The surface covered by the nanobody combined helices, strands and the loops between them, with both charged and nonpolar side chains. It belonged to the bacterial type I-MYXAN CRISPR-associated protein Cas6/Cmx6.

Target sequence: MYWQETSHETKAVRDDVIDVAFSIACRTLPVDHAWVLSRAVLEVLPWLAEEGGAGVHTIHVAESGNGWMRPEGGDALLYLSRRTRLTLRVPRRRLEDTRRLSGHRLDIDGHSLAVGEGAERALATNPAVFARYIVTEGAVDESAFLAQAHAALRAMGVSPRKMLCGIEHTIRTPDAALRTRSLMVADLSPEESVALQAEGLGPERTLGCGLFLPHKDIREISPTGPGLE

Starting nanobody (VHH) sequence: EVQVVESGGGLVQPGGSLRLSCAASGFTFPFSFYAIGWYRQAPGNQHERVAIIVSTVLKDYPDSVKGRFTISRDNAKNTGYLQMNSLKSEDTAVYYCAAIDRRSSSERYWGQGTQVTVSS

Modelled complex:
Amino acid sequence: MYWQETSHETKAVRDDVIDVAFSIACRTLPVDHAWVLSRAVLEVLPWLAEEGGAGVHTIHVAESGNGWMRPEGGDALLYLSRRTRLTLRVPRRRLEDTRRLSGHRLDIDGHSLAVGEGAERALATNPAVFARYIVTEGAVDESAFLAQAHAALRAMGVSPRKMLCGIEHTIRTPDAALRTRSLMVADLSPEESVALQAEGLGPERTLGCGLFLPHKDIREISPTGPGLE
Amino acid sequence: EVQVVESGGGLVQPGGSLRLSCAASGFTFPFSFYAIGWYRQAPGNQHERVAIIVSTVLKDYPDSVKGRFTISRDNAKNTGYLQMNSLKSEDTAVYYCAAIDRRSSSERYWGQGTQVTVSS
């Protein structure tokens, strides 16, 4: 039974899905790395394709204010910091299997990514969560996308009271281009927040789609938002 | 309850082709939430995954069948397919389809299997 305690400590919140965050040694990656990263990880951990709830987070860094304000045509590289992690979302029962990624050197389109030690991370209980990519599955506009998302959230027992979606982004694969939109879901209970993170939304989890992470409350948006952490 | 039913097995000569189907029903969530895997087992062996399709774009095969087998799915018909070309005697096995819940439960729903025999 879920506790209706107002404490931020959640004793009744599920813990059957976790993140494993790996330290990495990698200076640069292509900006559009979702496909190649997914393939590289699946080569080492082929069981990920069969595990429910399992996914590979894409790697992101804060956008360079200088680079953004002065676009460099043809620049398609991320420059990673020492804080940058490769994070996999997996069932807890797969923790030791996931740790086998440590010590591997992944080839990401000619960029070497050495995988260090992995640390278990519990899913956050934040009342707002954000997924950078949700596959649109044929939704023609924001309204259709939000209606599809609302229905899927209701089906998993999440009562979506506040949602925002972002601009469309395309993830390239050899067989197709996947159209996606970002999605923020707010005003979640701790149980709902963890459930949404654990269950995810839509397909392509191993490409970094449908994976929610903690987000700052919309009221506290600042220049140092999620992109700078 | 989720159920899957295989069909399309049979006897074929080496070099021949077969197309297996995996018809699925009883879903609590849309069929797109499920990966479709094909597995095979010969007598005395442990089963081997020969194909998986997580989505219309993410597919994987072991080296033993890569280039000869093609997995696909038609989400409108709740059906997965395995096209098997250039069949060899070593492909003789019972082939099983599994629907795999890609959400946190990781529940797997197996079919009864369909026999594929490649005459030597």

Nothing was measured experimentally; all structures and effects on binding were computed predictions. Residues are numbered sequentially along each chain, not by an antibody scheme. Each design was built on the current lead, the best sequence so far, and compared with it. The starting nanobody, which could not be placed on the target with confidence, was the initial lead.

The design combining F29V in CDR1 with I100S and R108H in CDR3 ranked worse. It shrank two hydrophobic side chains, making one polar, and replaced a positive charge with a mostly neutral histidine. Neither it nor the start had a reliable pose, so contacts could not explain the result, and no single mutation could be blamed.

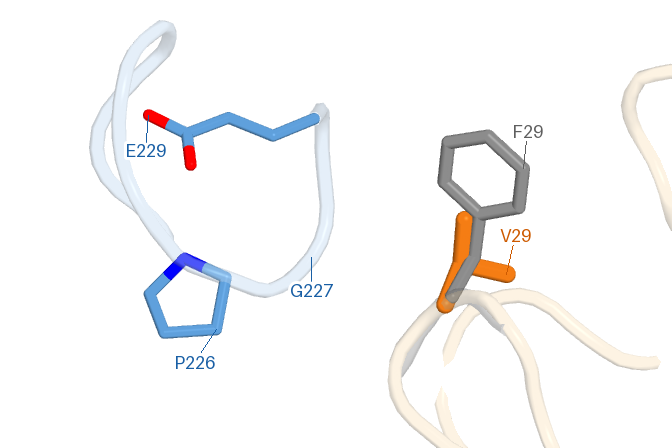
F29V near target Pro226, Gly227 and Glu229, with the old binder laid onto the new pose, the old side chain in gray, the new one in orange and target residues in blue. Here and below, any dashes link polar atoms that lie close in one sampled model; the description keeps to bonds found in a majority of the models.

S106T, in CDR3, was predicted to be damaging. Threonine keeps the hydroxyl of serine and adds a methyl branch close to the backbone. The binder's placement remained uncertain, leaving the cost of this small addition unexplained.

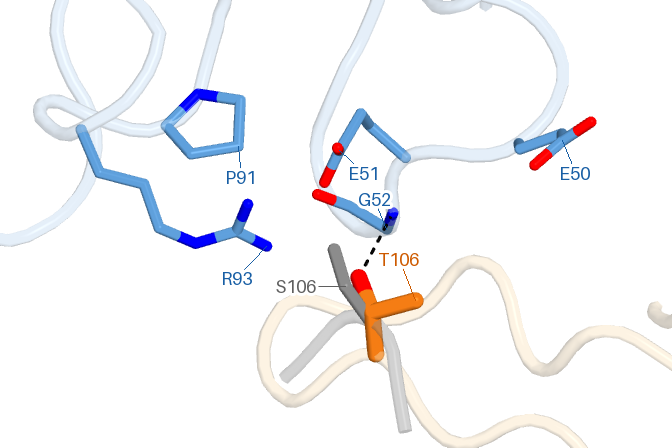
S106T with target Glu50, Glu51, Gly52, Pro91 and Arg93.

With R103G, the nanobody ranked worse than the start. The mutation removed a long, positive side chain from CDR3 and may have made the loop more flexible, but there was no trustworthy interface against which to check that idea.

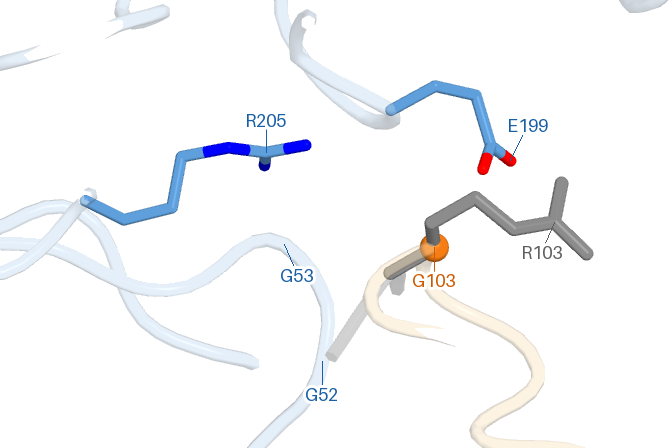
R103G with target Gly52, Gly53, Glu199 and Arg205.

The CDR3 pair D101L and S105G was predicted to be tolerated, ranking about level with the start. An acid became hydrophobic and a serine lost its side chain, yet no dependable pose emerged. The starting sequence remained the current lead.

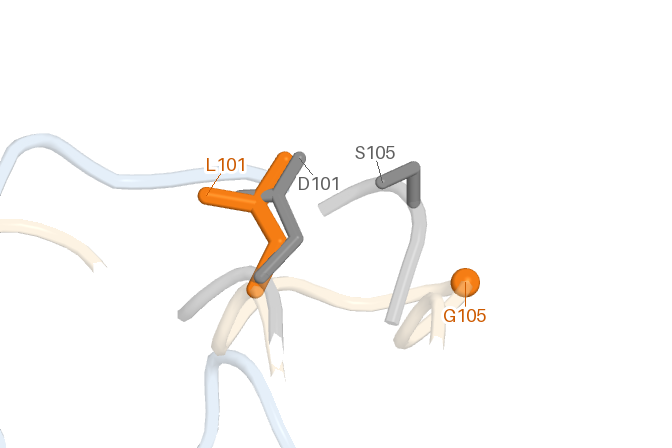
D101L and S105G, with the old binder laid onto the new pose and no target residue near enough to draw.

D101L alone ranked far better and became the current lead. The nanobody now had a credible pose, although Leu101 itself made no consistent contact with the target. The benefit was therefore probably indirect: leucine may have favored a useful CDR3 shape, or losing a negative charge may have eased the approach to a surface rich in glutamates. The contrast with the preceding design suggested that S105G had cancelled this gain.

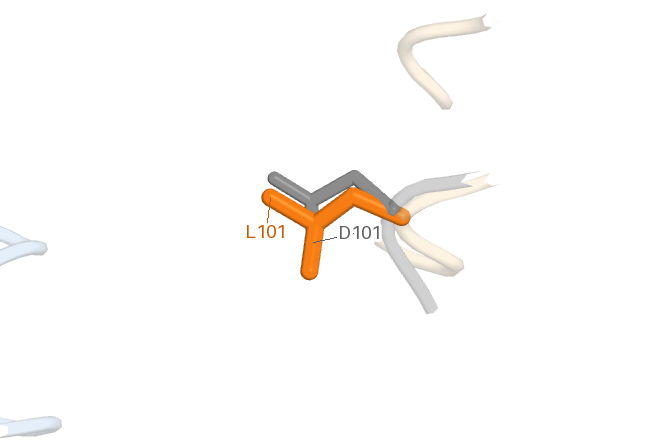
D101L, with the old binder superimposed on the new pose and no target residue within drawing distance.

V57Q, in CDR2, was predicted to be severely damaging. In the current lead, binder Val57 rested against target strand residues Thr173, Ala176 and Leu178; with glutamine, the nanobody could no longer be placed reliably. A compact nonpolar side chain suits such a patch, whereas the longer amide probably lacked the room or the hydrogen-bond partners it needed.

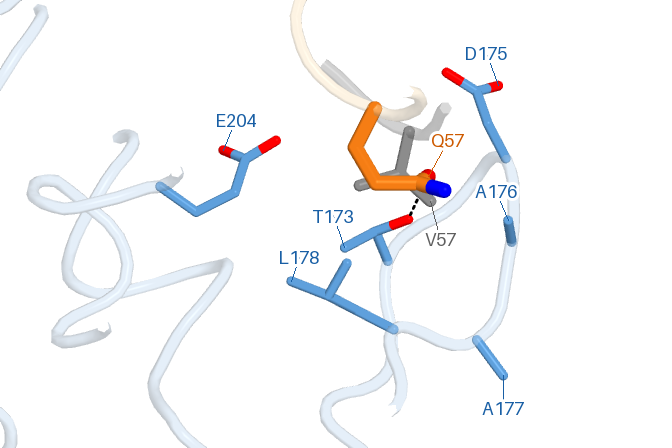
V57Q with target Thr173, Ala176, Leu178 and Glu204 among its neighbors.

The R102F design ranked worse. Binder Arg102, in CDR3, had donated a hydrogen bond to the backbone of target Ala49 and lain against Gly52. Phenylalanine kept the Gly52 contact and the backbone hydrogen bond to target Arg205, and it also reached Pro203. Its ring could not replace the bond to Ala49, however, and the extra packing apparently did not make up for that loss.

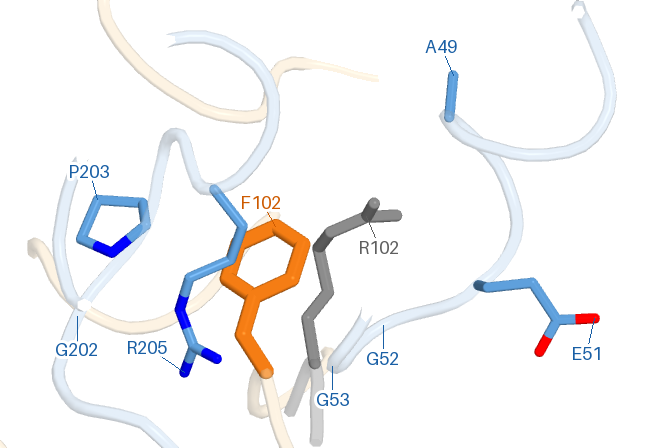
R102F with target Ala49, Gly52, Pro203, Arg205 and nearby residues.

F29K ranked far worse than the current lead. Binder Phe29 had extended from CDR1 onto target Ala152, Ala155 and Met156, while the lysine design had no dependable pose. Those nonpolar side chains offer nothing to compensate a charge, which plausibly made lysine costly in this orientation.

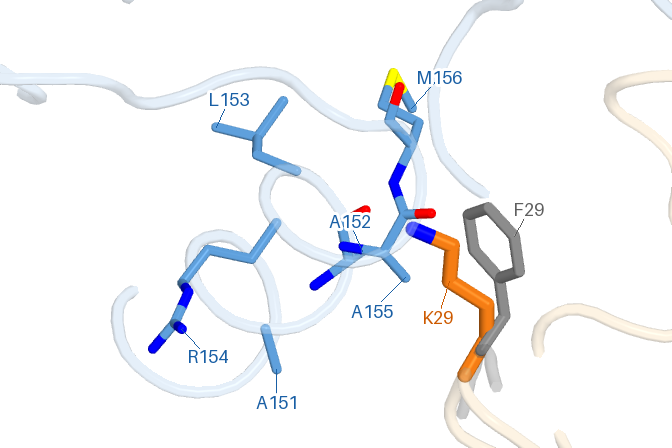
F29K laid onto the earlier design's pose, beside target residues Ala151 through Met156.

Together, S55W in CDR2 and S104R and S106G in CDR3 were predicted to be strongly damaging. In the current lead, binder Ser55 hydrogen-bonded to target Glu204 through both side chain and backbone. Binder Ser104 did the same with target Glu199 and also bonded to Arg14, while Ser106 only grazed target Gly52. After the mutations, the pose became uncertain. Bulky replacements probably disrupted these close polar fits, and the new arginine may have been repelled by target Arg14, but the individual effects were not separated.

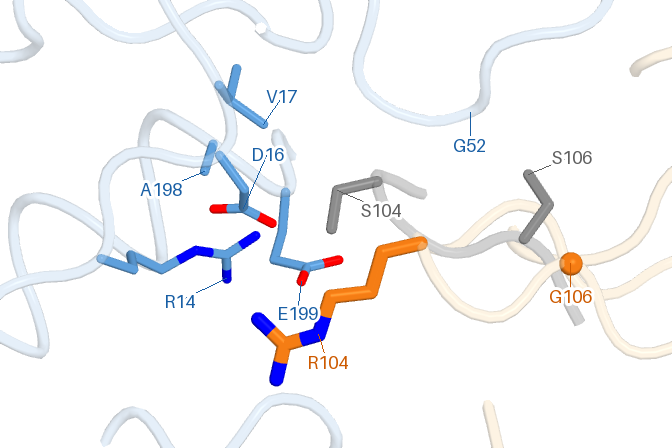
S104R and S106G with target Arg14, Asp16, Val17, Gly52, Ala198 and Glu199.

F33Y in CDR1 with T56S in CDR2 was predicted to be strongly advantageous, and both mutations joined D101L in the current lead. Binder Tyr33 sat against target Ala152, Leu201 and Gly202, just as phenylalanine had. Thr56 had only brushed target Glu137, whereas Ser56 hydrogen-bonded to it through side chain and backbone. Elsewhere, binder Ser32 lost its contact with Glu137, and Arg102 lost its backbone bond to target Arg205. Removing the threonine methyl may have allowed a closer approach to the carboxylate, although neither mutation was tested alone.

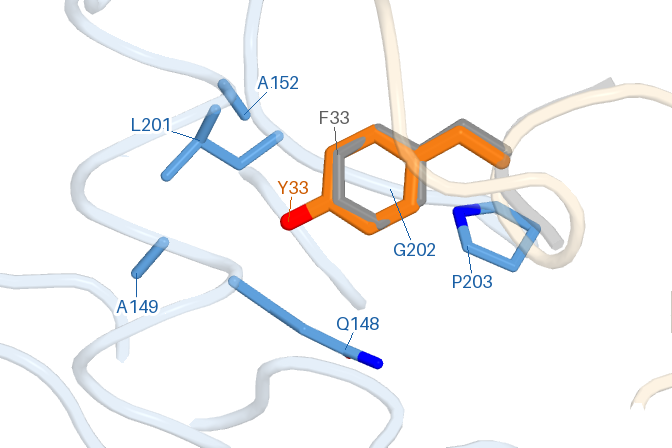
F33Y with target Gln148, Ala149, Ala152, Leu201, Gly202 and Pro203.

A design carrying D60F in CDR2 and S105G in CDR3 ranked far worse. Binder Asp60 had made no lasting contact, while Phe60 met target Leu42; position 105 had no steady partner either way. The pose shifted, adding hydrogen bonds from binder Ser32, Tyr33 and Ser56 to target Glu137, Gly202 and Glu204, respectively. In exchange, binder Pro30 came away from target Gln148, Val57 from Ala176, and Leu58 from Glu204. New hydrogen bonds were thus no guarantee of a better design.

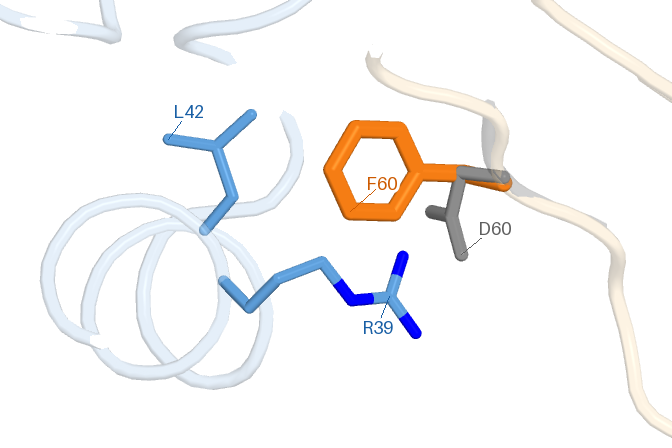
D60F near target Arg39 and Leu42, with the old binder laid onto the new pose.

On its own, S105G ranked far worse than the current lead. Neither serine nor glycine consistently touched the target, yet CDR2 lost packing: binder Val57 left target Ala176 and Leu178, and Leu58 left Glu204. Glycine gives a backbone more freedom, so it may have loosened a CDR3 conformation that helped seat the whole nanobody. That reading also fitted both earlier designs containing S105G.

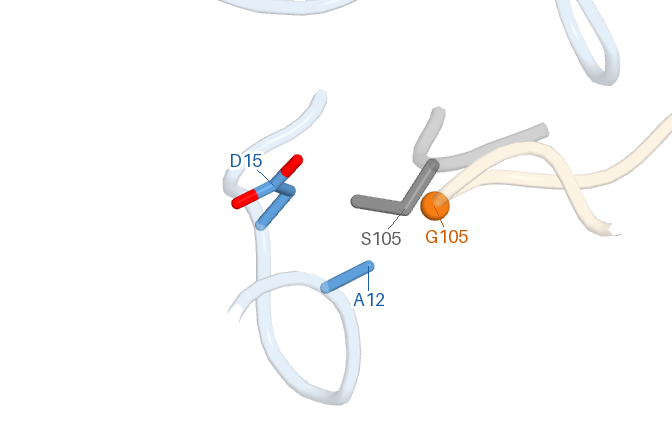
S105G near target Ala12 and Asp15, with the old binder laid onto the new pose.

D60F by itself was predicted to be damaging, though less so than when paired with S105G. Where aspartate had no stable partner, the ring now lay against target Ala49, and binder Asn75 gained a hydrogen bond to target Glu137. These added contacts did not explain the decline. The rigid ring may simply have fitted poorly, and the mutation was not kept.

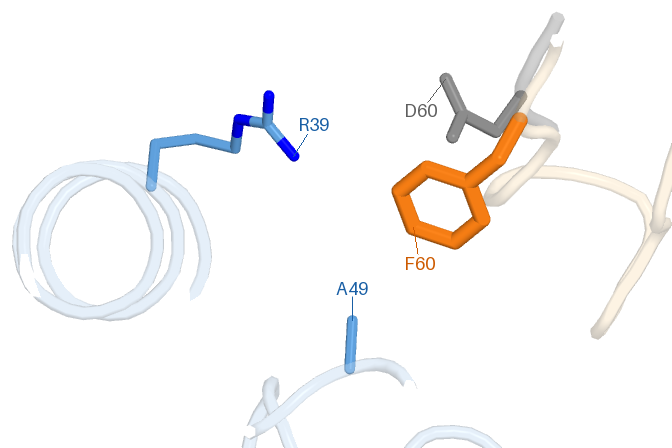
D60F with target Arg39 and Ala49.

The combination of F29S, Y33S and D60M ranked better and became the current lead. Both CDR1 rings were removed, and the serines kept none of their contacts around target Ala152. Binder Met60, unlike aspartate, nestled against target helix residues Leu42 and Pro46. The pose shifted and recruited the framework: binder Tyr39 packed against and hydrogen-bonded to target Glu50, and binder Arg49 bonded to the backbone of Pro46. Packing was lost between binder Pro30 and target Gln148, Ser55 and Glu204, and Val57 and Ala176.

Flexible methionine may have fitted the helical surface more readily than phenylalanine. Likewise, a small neutral serine, away from the target in the shifted pose, may have avoided the penalty of lysine at position 29. The gain nevertheless belonged to the three mutations as a group.

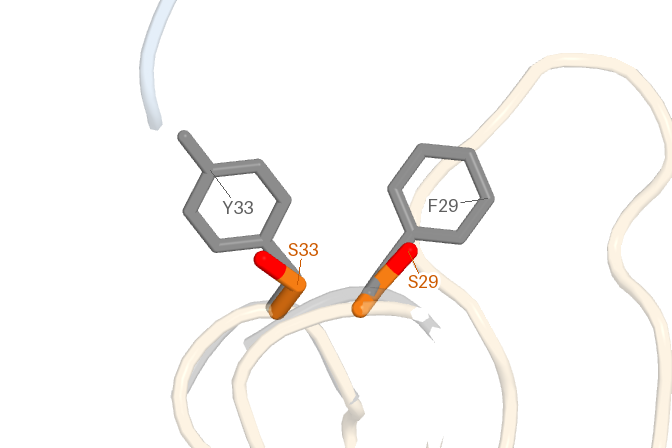
Y33S and F29S, with the old binder laid onto the new pose and no target residue close enough to show.

This design was the best overall, ranking far better than the start and having a confidently predicted interface. Relative to the starting nanobody, it carried F29S, F33S, T56S, D60M and D101L.

Final sequence: EVQVVESGGGLVQPGGSLRLSCAASGFTSPFSSYAIGWYRQAPGNQHERVAIIVSSVLKMYPDSVKGRFTISRDNAKNTGYLQMNSLKSEDTAVYYCAAILRRSSSERYWGQGTQVTVSS

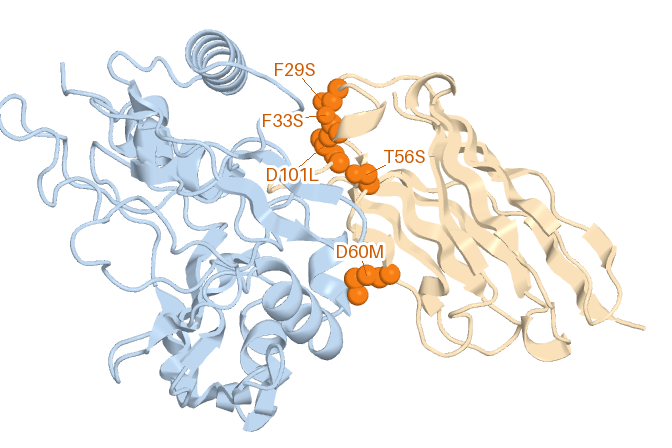
The whole final complex, with the target in pale blue, the binder in pale orange and side chains that differ from the start as orange spheres.

Against this target, the predictions favored aliphatic side chains in CDR2. Binder Val57 covered target Thr173, Leu178 and Glu204; Leu58 and Met60 met Leu42, with Met60 also reaching Pro46; and Ile52 and Val54 lay on target Ala49. Target Glu50 was a focal point, hydrogen-bonded by binder Tyr39, salt-bridged by Arg49 and Arg108, and flanked by Ile52 and Ile100, although Arg108 also sat near the like charge of target Arg94. Small hydroxyl side chains suited the other glutamates: binder Ser55 at target Glu204, Ser104 at Glu199 and Arg14, and Ser106 at Glu51.

The predictions also favored leucine over aspartate at binder position 101 and serine over glycine at 105, despite their lack of steady contacts, while the CDR1 rings at 29 and 33 were dispensable in the final pose. They disfavored glutamine at 57, lysine at 29, phenylalanine at 60 or 102, glycine at 103 or 105, threonine at 106, and the combination that put bulky residues in place of Ser55 and Ser104.